The target is a DUF6968 family protein from the Burkholderia cepacia complex: MRKAPMNELRPISHNFSTLVASRNFEFFKDGVSSVILVEVGVPVQDVETIIDLDWRCPVRITDGKLIKVYCAIGVDSYQSLALAFRLVRNILEERAADRGGEIRFLESNSPENLYDC

The starting binder is an antibody Fv: VH: EVQLVQSGAEVKKPGESLKISCKGSGYSFEFQYIGWVRQMPGKGLEWMGMINPLDSETYYSEKFKVQVTISADKSISTAYLQWSSLKASDTAMYYCARPILDSPYALGYWGQGTLVTVSS VL: DIVMTQTPLSLSVTPGQPASISCRSSQSLLDSDGNNLLHWYLQKPGQSPQLLIYEASNRASGVPDRFSGSGSGTDFTLKISRVEAEDVGVYYCMQTIQVPATFGQGTKVEIK

Folding the sequences together gives this model.
Amino acid sequence: MRKAPMNELRPISHNFSTLVASRNFEFFKDGVSSVILVEVGVPVQDVETIIDLDWRCPVRITDGKLIKVYCAIGVDSYQSLALAFRLVRNILEERAADRGGEIRFLESNSPENLYDC
Amino acid sequence: EVQLVQSGAEVKKPGESLKISCKGSGYSFEFQYIGWVRQMPGKGLEWMGMINPLDSETYYSEKFKVQVTISADKSISTAYLQWSSLKASDTAMYYCARPILDSPYALGYWGQGTLVTVSS
Amino acid sequence: DIVMTQTPLSLSVTPGQPASISCRSSQSLLDSDGNNLLHWYLQKPGQSPQLLIYEASNRASGVPDRFSGSGSGTDFTLKISRVEAEDVGVYYCMQTIQVPATFGQGTKVEIK
Repeated sequence: MRKAPMNELRPISHNFSTLVASRNFEFFKDGVSSVILVEVGVPVQDVETIIDLDWRCPVRITDGKLIKVYCAIGVDSYQSLALAFRLVRNILEERAADRGGEIRFLESNSPENLYDC
Repeated sequence: EVQLVQSGAEVKKPGESLKISCKGSGYSFEFQYIGWVRQMPGKGLEWMGMINPLDSETYYSEKFKVQVTISADKSISTAYLQWSSLKASDTAMYYCARPILDSPYALGYWGQGTLVTVSS
Repeated sequence: DIVMTQTPLSLSVTPGQPASISCRSSQSLLDSDGNNLLHWYLQKPGQSPQLLIYEASNRASGVPDRFSGSGSGTDFTLKISRVEAEDVGVYYCMQTIQVPATFGQGTKVEIK
């Protein structure tokens, strides 16, 4: 029962769920800092595959007035949640690079201290 | 920064096999699709397909599904485009590309292209 | 497959003047969340394509504000408020609502 679907792009919901965890990160550039709020929500099993449903773990990022929800996809709720924390790191590092600054937490920019994973 | 670096230009004869590569850096490779886009000489862009490096799930344009194989090795952050038997009509520039974070299929990061020339 | 039709196919513009490119799709590009899965690219001579506009109206990172996108459903427009020499190249629209993703045939923009 592993027939691939007709090469369709699959939509993934970006609705946030119940909050699981959050952290305020600091974006620092040219002596100025701002807060980026990261929120991780409860995994939701609503991602269609060819066989059954996969899980998405929503990550909501608030940066000033901008709010965006991303999702980590996993084969079960455990995996989607674990991948969500890695996704947070990927998003924050890519945004910081795009804007020419760095991410800090408790005055540290070390990845081990920033993301605990 | 995010970079996609492709393997170098290839000159081949009809019937030969070929595997070209696209190495991603500056991000967690497994979290983003890698798409492949063909541009025949003097022509526009054609979407060939894409792969999710996390689980190797692949999507193909029906036009290319039998012609090429898309694959990835996430342990070395590399995606591949492969032909088992090249044709002269495969002569083209081939780009790999990655979506931006804010739109999962909007290709925002592009490799430099690999020119493949297939001639008798 | 969704056919993407661009007009005009070629455009010659005096520097500092506006330019407008139309893209029409054979099917609606509006997804169930209300997003138009239509993107605009520029390929400058000898370069890889670069993303200008995603989801019809959002400027990609680093793209100047003289570029704007509009439209919904099947009709989309890219506007350049004041064309500069660095804007020369071929512009493509692309849909990503279904496989295969498809590009328009391109609009070549040049300075006269």

Binder residues carry H: for the heavy chain or L: for the light chain, and target residues have no prefix. Numbering is sequential along each chain. All structures and binding outcomes here are computed, and none has been measured.

The site includes a helical face bearing L83, R86, L87, N90, I91, E94 and D98, the strand residues K68, Y70 and I73, and a loop near the N terminus with L9, R10 and H14. Each round edits the template, meaning the best design so far.

Round 1. H:R98 forms a salt bridge with E94. H:D102 rests against K68, makes a backbone hydrogen bond to it, and also hydrogen-bonds to Y70. Is H:R98I + H:D102I worth making?

Prediction: Probably not; binding is expected to fall sharply. The variant cannot be placed reliably on the target. Isoleucine supplies neither charge nor side-chain hydrogen bonds, so either edit could be responsible.

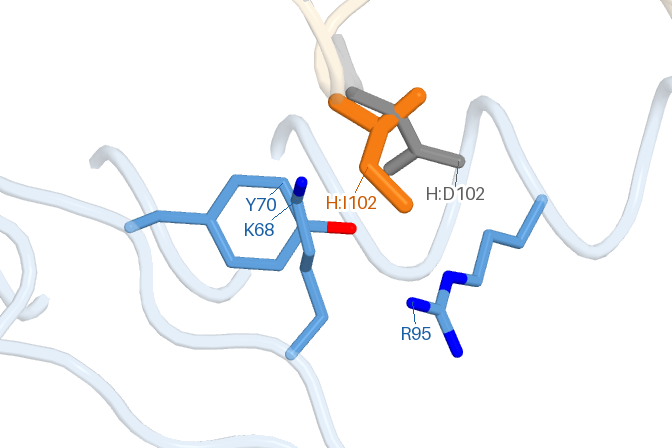
H:D102I is laid onto the template's pose near K68, Y70 and R95, with the old side chain gray, the new one orange and target residues blue. In every panel, a dashed line is a polar contact in that particular model; some don't hold up in repeat predictions, and the text doesn't count them.

Round 2. H:Y105 lies against L9 and hydrogen-bonds to the R10 backbone, while L:S61 grazes D98. Would you expect H:Y105F + L:S61P to help the binder engage?

Prediction: No, it should hinder engagement. No dependable pose emerges. Phenylalanine lacks the hydroxyl that probably bonds to R10, though proline might also distort CDR-L2.

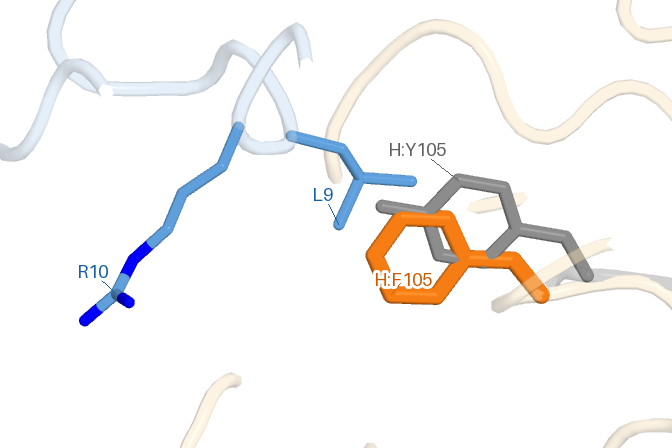
H:Y105F is shown beside L9 and R10.

Round 3. H:L101, in CDR-H3, sits against I91 and E94. Does H:L101E leave binding increased, decreased or unchanged?

Prediction: Greatly decreased in the model, with the new contacts uncertain. A carboxylate likely suits neither the nonpolar I91 nor the negative E94.

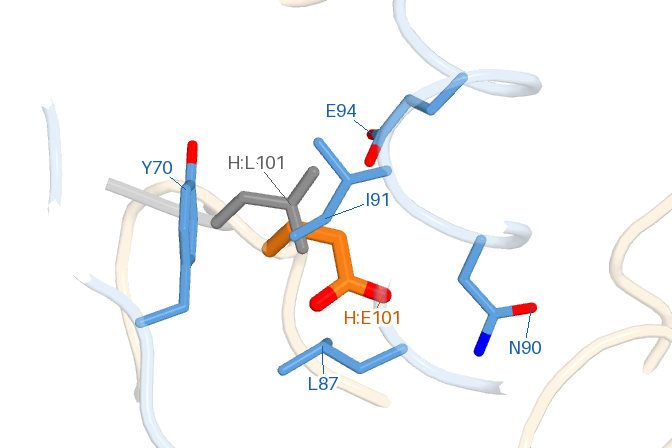
H:L101E appears with Y70, L87, N90, I91 and E94.

Round 4. H:Y109 hydrogen-bonds to E94, and L:S61 just reaches D98. Suppose H:Y109F + L:S61D were present. Would this be a poorer binder?

Prediction: Yes, a poorer one is expected, and its placement is unclear. Removing the hydroxyl probably costs the bond to E94, and aspartate may repel D98. This pair cannot separate those effects.

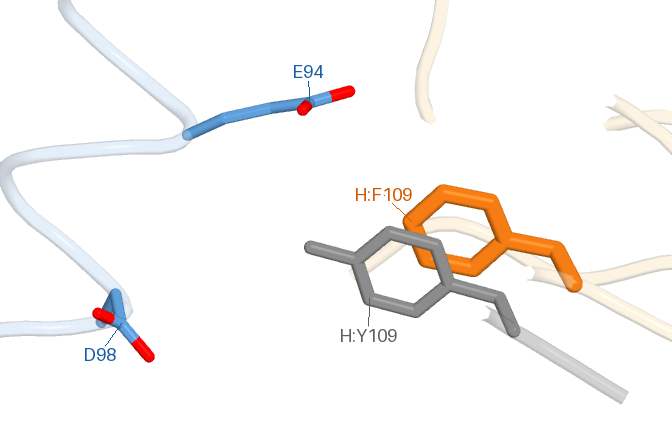
H:Y109F is shown with E94 and D98.

Round 5. H:D102E keeps the negative charge at the position that meets K68 and Y70. If built, would this variant beat the template?

Prediction: Probably not; it is predicted to fall far short. No convincing complex is found. Glutamate is only one methylene longer, which suggests that this position needs aspartate's geometry and that charge alone is insufficient.

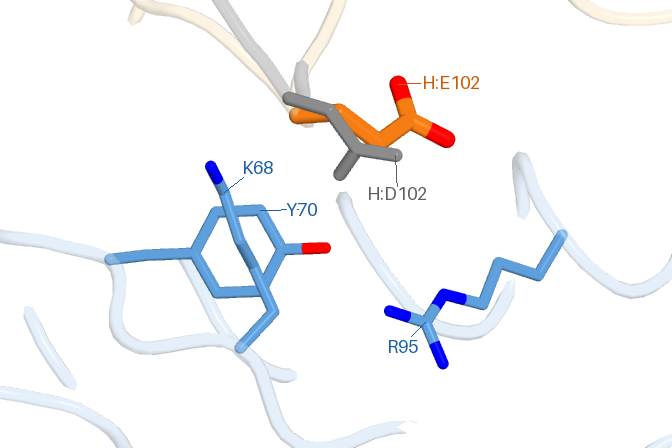
H:D102E appears beside K68, Y70 and R95.

Round 6. H:L54, in CDR-H2, brushes I73 and L83, while H:D102 bonds to K68 and Y70. Is H:L54W + H:D102W worthwhile?

Prediction: Probably not; a large loss of binding is predicted. The pose is unresolved, but tryptophan may be too bulky to replace a compact aspartate. The share due to H:L54W is unknown.

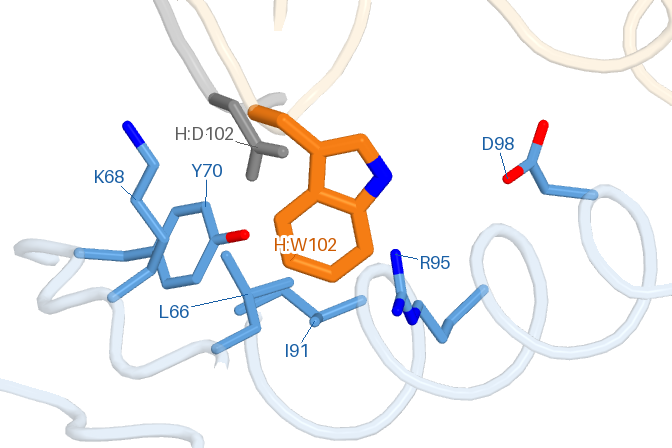
H:D102W is shown among L66, K68, Y70, I91, R95 and D98.

Round 7. H:L54 has only light contact with I73 and L83, as L:Q98 does with L9. Would you expect H:L54Y + L:Q98D to help?

Prediction: No, modelled engagement weakens. The variant has no trustworthy pose, and such marginal starting contacts do not explain the loss.

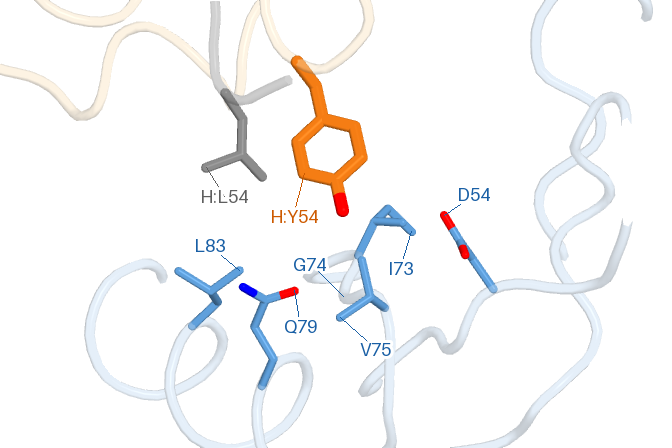
H:L54Y appears with target residues including I73, Q79 and L83.

Round 8. H:L101 touches I91 and E94, and its neighbour H:D102 holds K68 and Y70. How would you classify binding with H:L101F + H:D102I: increased, decreased or unchanged?

Prediction: Decreased, by a large computed margin. The new contacts cannot be assigned. Losing the aspartate may be enough to explain this, so the round says little about phenylalanine at H:101.

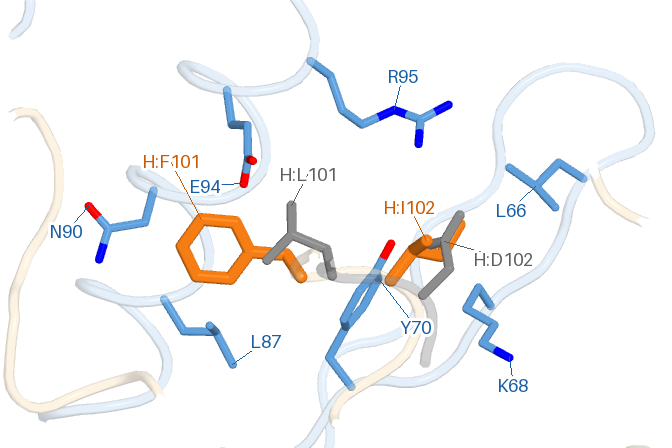
H:L101F + H:D102I is shown with target residues including K68, Y70, N90 and E94.

Round 9. Suppose H:D102Y + L:Q98V replaced the aspartate bonded to K68 and Y70 and the glutamine that skims L9. Would the binder be poorer?

Prediction: Yes, it is expected to be much poorer, with no settled pose. Tyrosine can hydrogen-bond, but its long aromatic side chain probably cannot reproduce aspartate's fit.

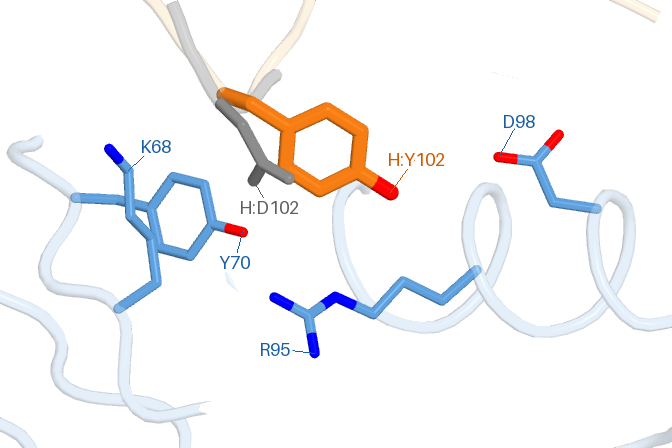
H:D102Y appears near K68, Y70, R95 and D98.

Round 10. H:F31, in CDR-H1, covers L83, R86 and L87, and H:M50, in CDR-H2, touches L9. Assuming H:F31Y + H:M50W were built, would it beat the template?

Prediction: Probably not; modelled binding falls well short, and the complex is poorly defined. The added hydroxyl may be unwelcome beside two leucines, or tryptophan may crowd L9.

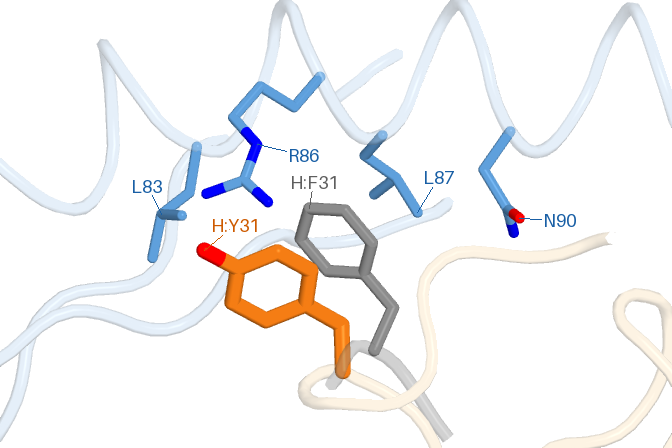
H:F31Y is laid onto the template's pose beside L83, R86, L87 and N90.

Round 11. L:A101, in CDR-L3, makes no consistent contact with the target. Is L:A101F worth making?

Prediction: Probably, yes. A large gain in binding is predicted. The new ring packs against L9, while H:Y59 gains contact with L9 and H:F31 with N90. Phenylalanine likely fills space that alanine leaves open, helping to bury the target's leucine. This variant replaces the starting design as the template.

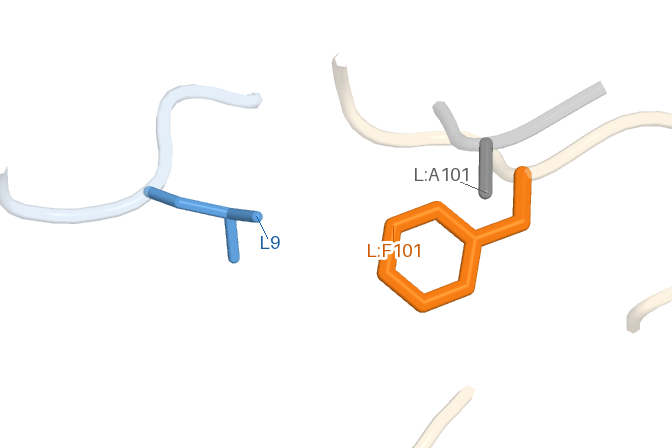
L:A101F is shown with L9.

Round 12. H:E57, in CDR-H2, forms a salt bridge with R10, and L:P100 has no regular partner on the target. Would you expect H:E57Y + L:P100T to aid engagement?

Prediction: No, it should hinder it severely. H:Y57 lies against L9 and I50 but gives up the salt bridge, and L:T100 finds no stable contact. The packing may not repay the lost charge pair. Removing proline could also loosen the loop that carries L:F101.

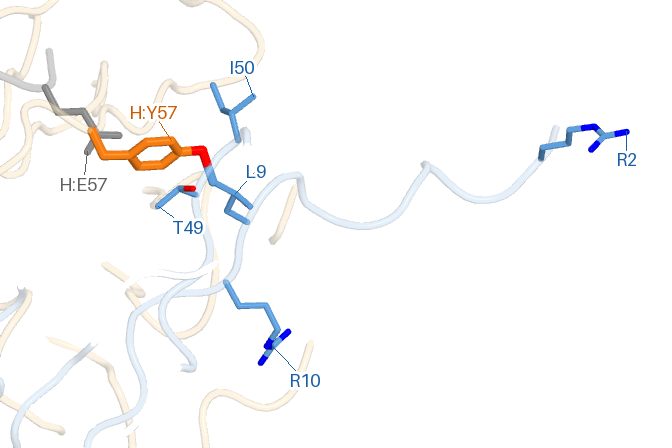
H:E57Y appears with target residues including L9, R10 and I50.

Round 13. H:F31 now touches L83, R86, L87 and N90, while L:D33, in CDR-L1, has no persistent target contact. With H:F31L + L:D33E, is binding increased, decreased or unchanged?

Prediction: Increased in the model, so both edits enter the template. H:L31 keeps the contacts with L83, R86 and L87, and L:E33 hydrogen-bonds to H14. Packing against N90 is gained by H:L101 and lost by H:S28 and position H:31. Glutamate's extra reach plausibly helps, and leucine may suit the helix, but neither edit is tested alone.

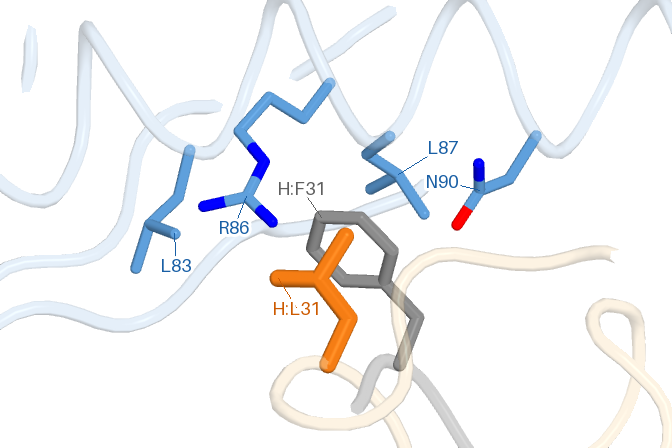
H:F31L is shown beside L83, R86, L87 and N90.

Round 14. In CDR-H1, H:S28 hydrogen-bonds to N90 through both backbone and side chain, and H:Q32 grazes L87. Suppose H:S28D + H:Q32F were present. Would the binder be poorer?

Prediction: No, a better one is expected, and both edits are kept. H:D28 retains the backbone bond, rests against N90 and forms a salt bridge with R86. H:F32 also meets N90. Elsewhere, H:Y109 gains packing against E94, while H:L31 loses L83 and H:L101 loses N90. The new charge pair and ring contact probably outweigh these losses, though their separate contributions are unknown.

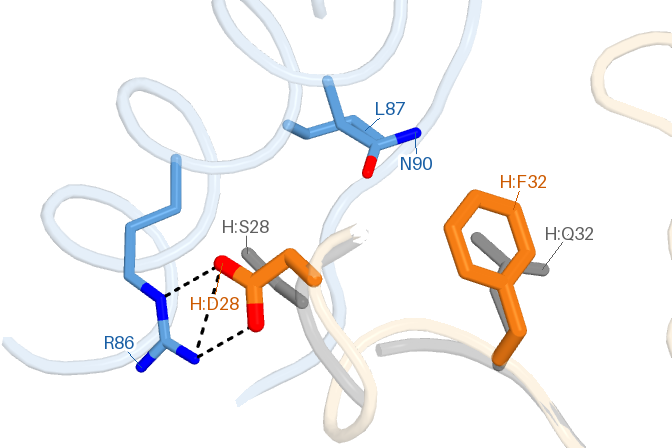
H:S28D + H:Q32F appears with R86, L87 and N90.

The best design overall carries L:A101F + H:F31L + L:D33E + H:S28D + H:Q32F. Its interface is modelled with confidence, and it is predicted to bind far better than the start.

Its sequence is: VH: EVQLVQSGAEVKKPGESLKISCKGSGYDFELFYIGWVRQMPGKGLEWMGMINPLDSETYYSEKFKVQVTISADKSISTAYLQWSSLKASDTAMYYCARPILDSPYALGYWGQGTLVTVSS VL: DIVMTQTPLSLSVTPGQPASISCRSSQSLLDSEGNNLLHWYLQKPGQSPQLLIYEASNRASGVPDRFSGSGSGTDFTLKISRVEAEDVGVYYCMQTIQVPFTFGQGTKVEIK

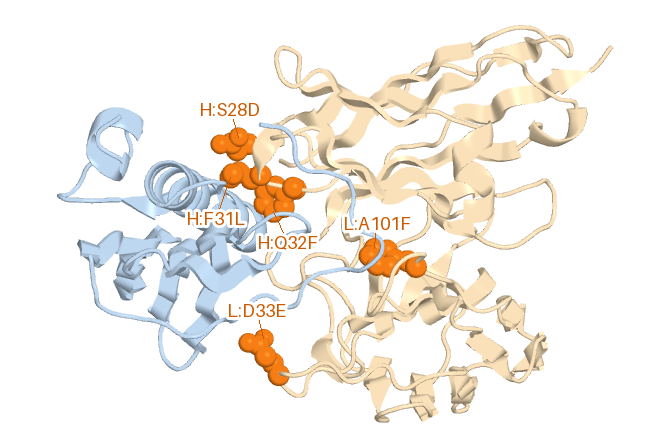
The whole final complex shows the target in pale blue and the binder in pale orange, with side chains that differ from the start as orange spheres.

What does this target want from a binder? At its N-terminal loop, the predictions favor nonpolar packing around L9 from H:Y59, H:Y105, L:V99 and L:F101, the last being the only gain traced to a single edit. Along the helix, they favor the acids H:D28 and H:E30 near R86, with H:L31 and H:F32 covering N90. L:E33 reaches H14, although it and the CDR-H1 edits are supported only in pairs.

In CDR-H3, the predictions favor a nonpolar H:L101 against I91, the positive H:R98 and hydrogen-bonding H:Y109 at E94, and specifically aspartate at H:102 beside K68 and Y70. They argue most directly against an acid at H:101 or even a slightly longer one at H:102. Paired edits also suggest caution about stripping the hydroxyls from H:Y105 and H:Y109, enlarging H:31, H:50 or H:54, or replacing H:E57 and L:P100, even though the hydrogen bond and salt bridge to R10 do not appear in the final model.